Antibody replacements at the surface of a TOBE domain

The target was a TOBE domain-containing protein from Rhodobacterales: MNFLSVTKTADRLMFGDGQSVAASGKLAELPNGNYMAGFRPNHLEIAKHSPDALEFTATLSVTEITGSETFVHLDHHGERWVGLIHGVHSLDIGKPITVHLDPSHVYIFGEDGRLFAPASYALAA

The starting antibody Fv, numbered sequentially along each chain, was: VH: QVHLQQSGAELMKPGASVKISCKATGYTITDYFLEWVKQRPGHGLEWLGEILAIDGDTHYNEKFKGKATFTTDTSSNTAYMQLSSLTSEDSAVYYCSRGIEVGTLAYWGQGTSVTVSS VL: DIVMTQATPSIPVTPGESVSISCRSNKSLLLSNGNNQLYWFLQRPGQSPRLLIFRASNRASGVPDRFSGSGSGTAFTLRISRVEAADVGIYFCLQNLGLTPTFGAGTKLELK

Folding the sequences together gives this model.
Amino acid sequence: MNFLSVTKTADRLMFGDGQSVAASGKLAELPNGNYMAGFRPNHLEIAKHSPDALEFTATLSVTEITGSETFVHLDHHGERWVGLIHGVHSLDIGKPITVHLDPSHVYIFGEDGRLFAPASYALAA
Amino acid sequence: QVHLQQSGAELMKPGASVKISCKATGYTITDYFLEWVKQRPGHGLEWLGEILAIDGDTHYNEKFKGKATFTTDTSSNTAYMQLSSLTSEDSAVYYCSRGIEVGTLAYWGQGTSVTVSS
Amino acid sequence: DIVMTQATPSIPVTPGESVSISCRSNKSLLLSNGNNQLYWFLQRPGQSPRLLIFRASNRASGVPDRFSGSGSGTAFTLRISRVEAADVGIYFCLQNLGLTPTFGAGTKLELK
Repeated sequence: MNFLSVTKTADRLMFGDGQSVAASGKLAELPNGNYMAGFRPNHLEIAKHSPDALEFTATLSVTEITGSETFVHLDHHGERWVGLIHGVHSLDIGKPITVHLDPSHVYIFGEDGRLFAPASYALAA
Repeated sequence: QVHLQQSGAELMKPGASVKISCKATGYTITDYFLEWVKQRPGHGLEWLGEILAIDGDTHYNEKFKGKATFTTDTSSNTAYMQLSSLTSEDSAVYYCSRGIEVGTLAYWGQGTSVTVSS
Repeated sequence: DIVMTQATPSIPVTPGESVSISCRSNKSLLLSNGNNQLYWFLQRPGQSPRLLIFRASNRASGVPDRFSGSGSGTAFTLRISRVEAADVGIYFCLQNLGLTPTFGAGTKLELK
């Protein structure tokens, strides 16, 4: 799972780059402070599939072939991310790439690793 | 007080399957990752993978994909690992552990010895 | 996979000595924020592993301050000052930077 530092401030989760999302439902009840947003590698995308998708610029550092899959390793402001991104063969190591993340796939963890909020589609179950 | 209690030692025949349990007390298993680790004499420790019990999301070490299967029963606060098609290579001590990522990774089960007779 | 190497399989010690245990990786574990994705564990005889150090230099809760971690990138050291009998066991390093976390083979600390 990839992690991203986030800050809860009143009714918003702040990503530190000017982006934010509304802290609704269970997220609205979180104390203000620092948290970790978590997401799986297969939810990082090069294409924007939703107007609500978060956008991040990260540096491609390594590619890793595991079985029949290709994984890319990214450095985003000192956080190590792994993505499963089709068509990545055209990307240059050491160059910035833009990736997108639908907020519905984000888990919220405390700094001690406790899960405070599952991905929003998991709350429906 | 966090505790992970594993099922007892297993003596198995080649080709069989075994299911190991890991019962959590002192916390709710849906709140954290649960990890599985293999320890063989002479081969050290190997990470098998993890499960997030809230939604059943899993990540396996590719080496053990198809060998190990993780499940949970949230009503009993228990995680399970099944090993299939047992060989002598599967003879080891298996641990469950709460989370390798973010925060303390301090809680390990006591281990479950699996012995596969030739 | 990232390969972790603990070149010394065993270190004999006398209680009260200070010792250092080395761990090397074949790829840098350093992120641009200065964190290294490197962890140290102790397994005492007949016990499960216990986390000692996270992110190369941070002591886990309840770990005595005579344990300290140092190093960066590809080379890391666990230092134990004033070794006690209870420190006997096998010390493992772990990387959590790659897709699959991997352990070193371990370094056994034994009494002379």

All structures and binding outcomes here were computational predictions, and none was measured.

The first design combined VH E50I + VL G98N. VH Glu50, in CDR-H2, formed a salt bridge with target Arg40, while VL Gly98, in CDR-L3, grazed target His73 and Arg80. Predicted affinity was far lower, and the starting antibody remained the baseline. The complex could not be modelled reliably, so the lost charge pair and crowding at the glycine were only possible causes.

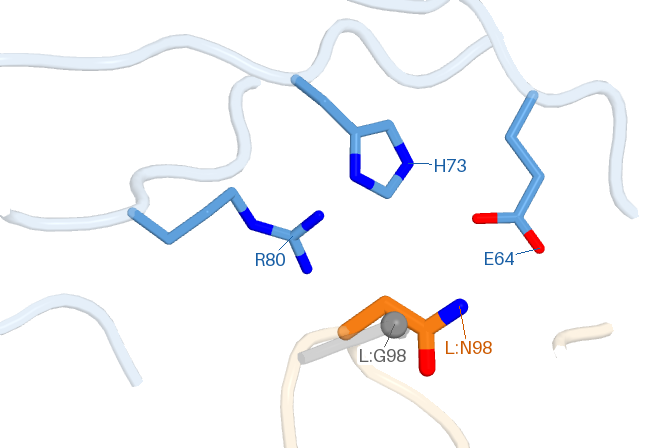
VL G98N overlaid on the earlier pose near target Glu64, His73 and Arg80, with the old side chain gray, the new one orange and target residues blue. Each close-up shows one of several predicted models, with close polar atoms joined by dashes; the text counts only contacts that most of the models share.

Next came VH I100G + E101R in CDR-H3, where Ile100 had no consistent contact and Glu101 brushed target Phe3. The pair was predicted to be helpful and became the baseline. Arg101 lay against Phe3 and VH Val102 gained target Phe109, although CDR-L1 lost some contacts. Arginine's long stem may have suited the aromatic surface, or glycine may have relaxed the loop.

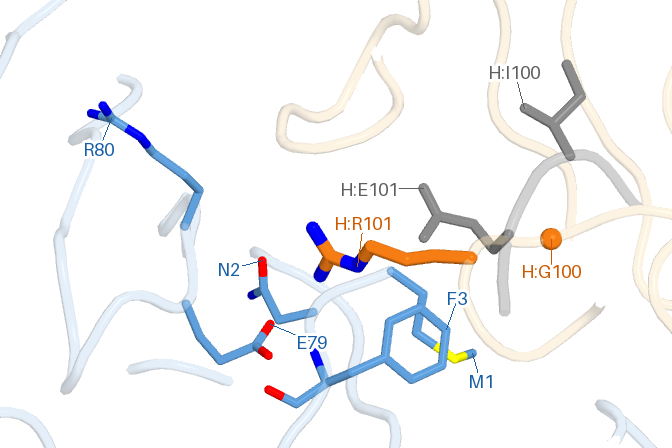
VH I100G + E101R near target Met1, Phe3 and Glu79.

VH I54F + T58H altered CDR-H2. Ile54 rested on target Leu115 and Pro118, and Thr58 made no lasting contact. Predicted affinity was higher, and both replacements were kept. Phe54 extended to target Ala122, His58 stayed uninvolved, and VH Asp57 gained target Met1. The larger ring plausibly covered more of the nonpolar patch, though its effect was not isolated.

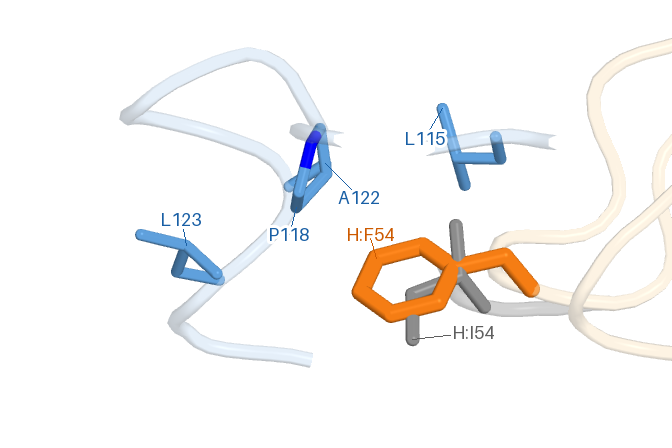
VH I54F with target Leu115, Pro118 and Ala122.

In VL Q37L + R55N, Gln37 of CDR-L1 had no regular partner, whereas Arg55 of CDR-L2 hydrogen-bonded to the backbone of target Glu111. This design was computed to be strongly unfavorable and was dropped. The antibody shifted: Leu37 met target Arg80, Asn55 lost touch, and several VH contacts disappeared. Asparagine was probably too short to preserve the hydrogen bond.

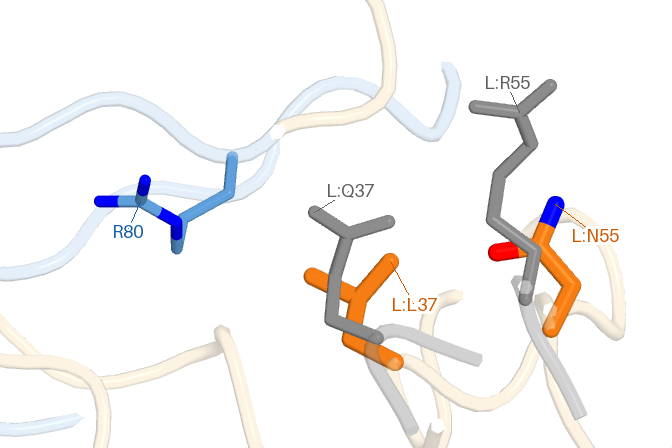
VL Q37L + R55N near target Arg80, with the old binder overlaid on the new pose.

VL L97D replaced a CDR-L3 leucine that skimmed target Gly78, Glu79 and Arg80. It was predicted to be harmless but no improvement, so the baseline stood. Asp97 formed a salt bridge with Arg80, whose benefit may have been offset by the cost of stripping water from the charges or by nearby Glu79.

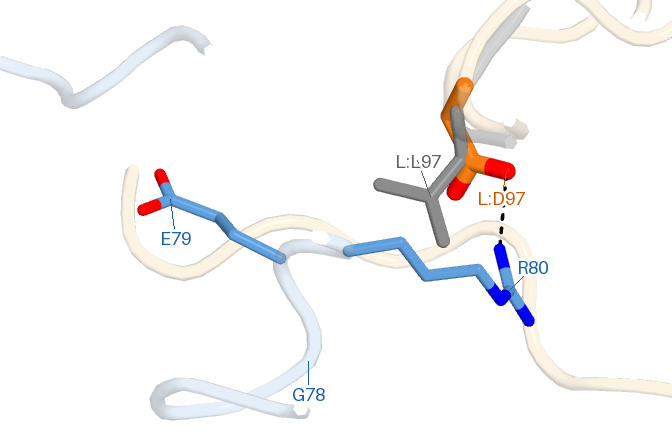
VL L97D beside target Gly78, Glu79 and Arg80.

VH F54Y + R101Y introduced two tyrosines. Phe54 covered target Leu115, Pro118 and Ala122, while Arg101 touched target Phe3 and hydrogen-bonded to the Met1 backbone. Predicted affinity was lower, and neither was retained. Tyr54 kept the same partners. Tyr101 held Phe3, reached target Met36 and hydrogen-bonded to Glu79, but gave up the Met1 bond. That loss, with others elsewhere, may have outweighed the gains.

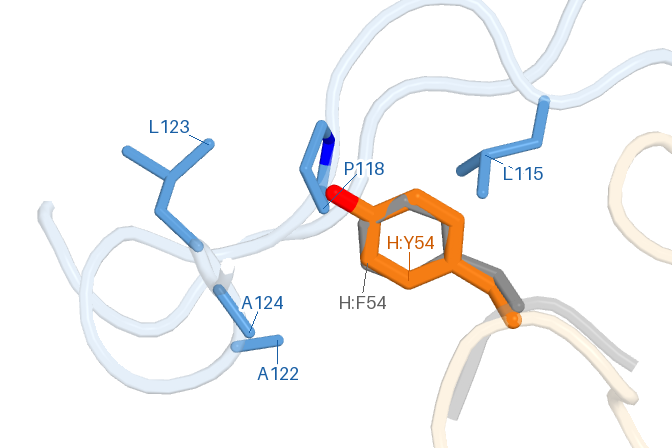
VH F54Y with target Leu115, Pro118 and Ala122.

The next design was VH T30R + VL G98V. VH Thr30, in CDR-H1, only grazed target Leu115, as VL Gly98 did Arg80. The combination was predicted to be very harmful and was discarded. Arg30 remained marginal, Val98 engaged nothing consistently, and contacts vanished in other loops. The cause was unclear, but this second setback involving Gly98 suggested that CDR-L3 needed glycine's small size or flexibility.

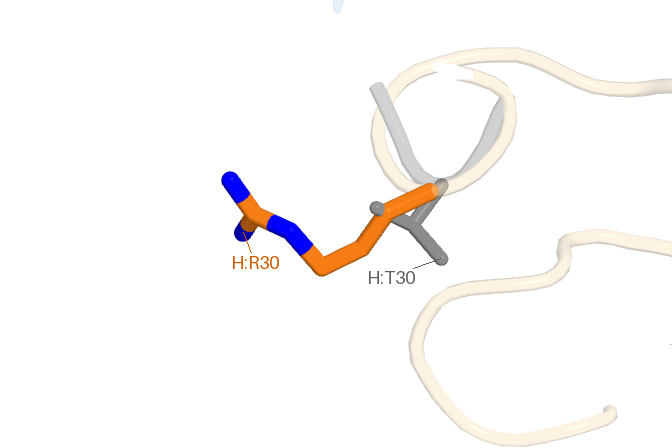
VH T30R, with no target residue close enough to be drawn.

VH F33Y + F54I changed two rings: Phe33, in CDR-H1, nestled among target Met1, Phe3 and Phe109, and Phe54 lay across Leu115, Pro118 and Ala122. Predicted affinity was much lower, leaving the baseline unchanged. Tyr33 lost Phe3 and Ile54 lost Ala122. A hydroxyl may have fitted poorly in the nonpolar cluster, and the return to isoleucine could also have contributed.

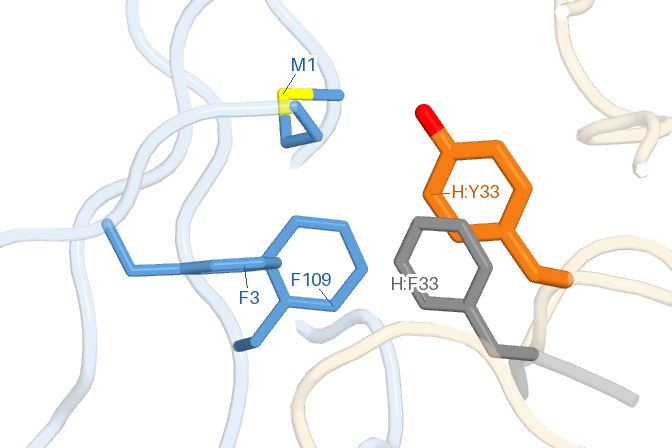
VH F33Y among target Met1, Phe3 and Phe109.

VH R101E + T104S revisited CDR-H3, where Arg101 engaged target Met1 and Phe3, and Thr104 brushed Glu111 and Asp112. The result was computed to be highly unfavorable and was set aside. In a shifted pose, Glu101 hovered by target Glu111, Asp112 and Gly113, and Ser104 lost contact. Glutamate could not donate arginine's hydrogen bond and now faced like charges, a plausible reason, though the serine might have shared responsibility.

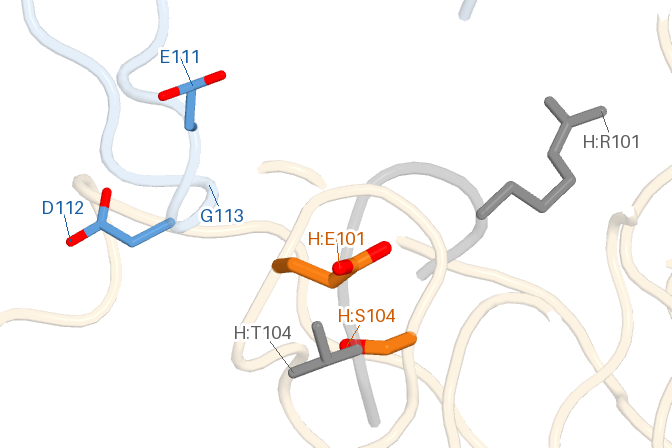
VH R101E + T104S near target Glu111, Asp112 and Gly113, with the old binder overlaid on the new pose.

VH D31E + VL S28L followed. VH Asp31, in CDR-H1, made a salt bridge with target Arg114 and a backbone hydrogen bond with Leu115; VL Ser28, in CDR-L1, had no stable partner. Predicted affinity was essentially unchanged, and the pair was not adopted. Glu31 preserved both interactions and Leu28 stayed uninvolved, suggesting that either acid could serve Arg114.

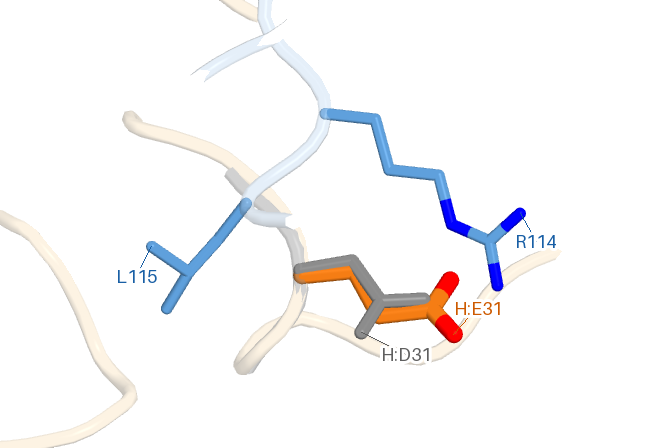
VH D31E with target Arg114 and Leu115.

VL Q37L was then tried alone, replacing a glutamine with no persistent target contact. It was predicted to be harmful and was rejected. Leu37 had none either, but VL gained contacts around target Arg80 while VH lost some with Met1, Phe3 and Ala122, implying an indirect effect. The larger drop for Q37L + R55N suggested that removing VL Arg55 had carried its own cost.

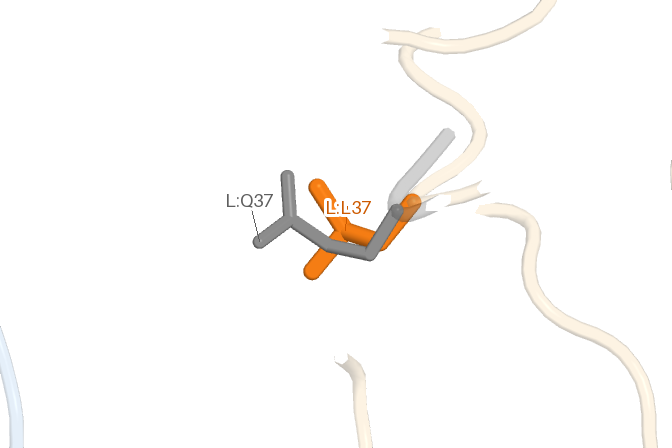
VL Q37L, with the old binder overlaid on the new pose and no target residue close enough to be drawn.

VL L31R replaced a CDR-L1 leucine that leaned on target Glu79. This was computed to be favorable and entered the baseline. Arg31 formed a salt bridge with Glu79 and reached target Met36, while VL Leu97 also settled against Glu79. Arginine likely suited this mixed surface by pairing its charged tip with the acid while still offering a nonpolar stem.

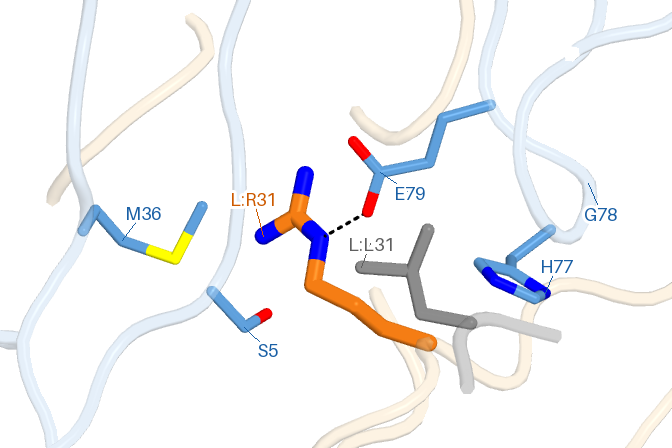
VL L31R near target Met36 and Glu79.

VH D55M altered a CDR-H2 aspartate that sat against target Tyr107 and hydrogen-bonded to it. Predicted affinity was far lower, so Asp55 stayed. Met55 abandoned Tyr107 for target Ala122, and VH Leu52 lost Leu115. A nonpolar contact apparently could not substitute for a well-placed hydrogen-bond acceptor.

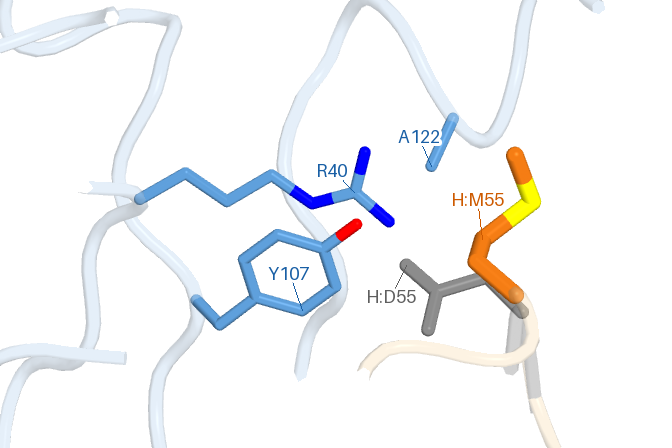
VH D55M near target Arg40, Tyr107 and Ala122.

In VH F33I + VL R31N, the outgoing VH Phe33 touched target Met1, Phe3 and Phe109, and VL Arg31 engaged Met36 and Glu79. Together they were predicted to be severely harmful and were not kept. Ile33 lost Met1, Asn31 merely grazed target His77 and Glu79, and both VL hydrogen bonds to Glu111 disappeared. Reduced nonpolar coverage and the missing salt bridge could each have mattered.

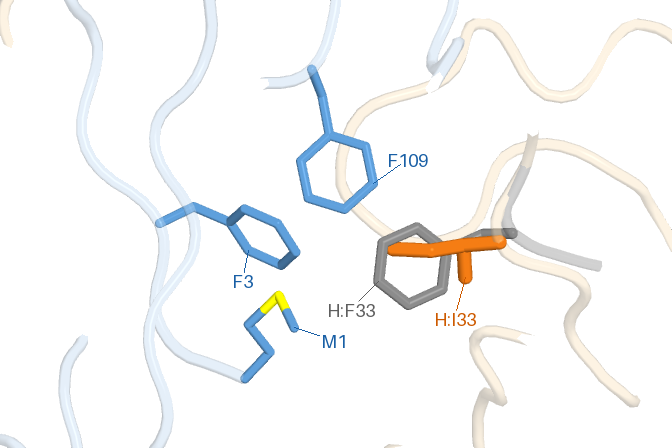
VH F33I among target Met1, Phe3 and Phe109.

VH G103L added bulk to a CDR-H3 glycine lying near target Glu111, Asp112 and Gly113. The replacement was computed to be strongly unfavorable, and glycine remained. Leu103 made only glancing contact, and the pose moved, separating VH Val102 from target Phe3 and Phe109 and breaking VH Arg101's bond to Met1. The loop probably had no room for leucine.

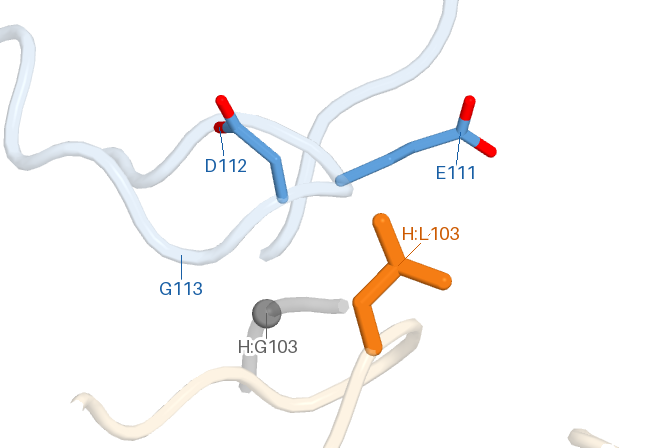
VH G103L near target Glu111, Asp112 and Gly113, in close-up.

VH F33H + VL L99G changed the VH ring amid target Met1, Phe3 and Phe109, and a CDR-L3 leucine resting on target Arg80 and Val82. Predicted affinity was much lower, and the baseline held. His33 kept only Phe109, while Gly99 scarcely reached Arg80. Both had surrendered nonpolar surface, the likely cause, although their shares could not be separated.

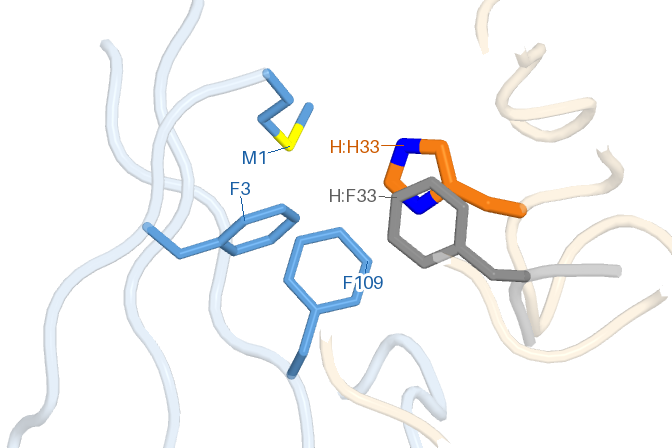
VH F33H among target Met1, Phe3 and Phe109.

The best design carried VH I54F + T58H + I100G + E101R and VL L31R, with a confidently modelled interface and far higher predicted affinity than the start: VH: QVHLQQSGAELMKPGASVKISCKATGYTITDYFLEWVKQRPGHGLEWLGEILAFDGDHHYNEKFKGKATFTTDTSSNTAYMQLSSLTSEDSAVYYCSRGGRVGTLAYWGQGTSVTVSS VL: DIVMTQATPSIPVTPGESVSISCRSNKSLLRSNGNNQLYWFLQRPGQSPRLLIFRASNRASGVPDRFSGSGSGTAFTLRISRVEAADVGIYFCLQNLGLTPTFGAGTKLELK

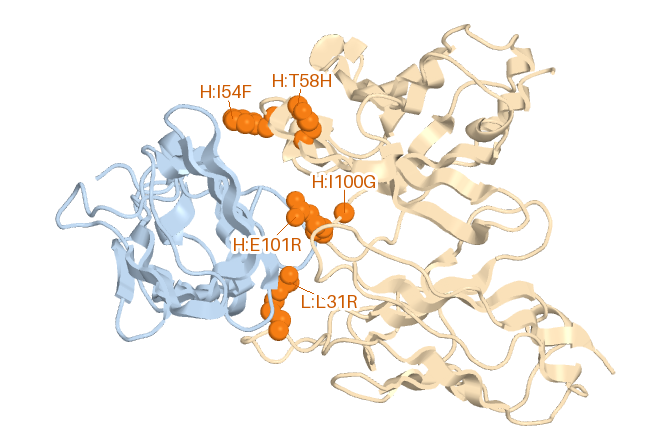
The whole final complex, with the target pale blue, the binder pale orange and side chains differing from the start as orange spheres.

The predictions favored nonpolar coverage of two target patches: Met1, Phe3 and Phe109 by VH Phe33 and Val102, and Leu115 and Pro118 by VH Phe54, with VH Leu52 spanning both. VL Leu99 covered target Val82, and VH Arg101 combined contact with Phe3 and a hydrogen bond to Met1. The preferences at VH 33, 54 and 101 and VL 99 were inferred from paired replacements.

Around these patches, the predictions favored matched polar partners: an acid at VH 31 for target Arg114, VH Asp55 for Tyr107, VL Arg31 for Glu79 and VL Arg55 for the Glu111 backbone. VH Asp57 also paired with target Arg40. They argued against bulk at VH Gly103 and leucine at VL 37 and, less certainly, against replacing VH Phe33, VH Glu50 or VL Gly98. An extra salt bridge to target Arg80 brought no predicted gain.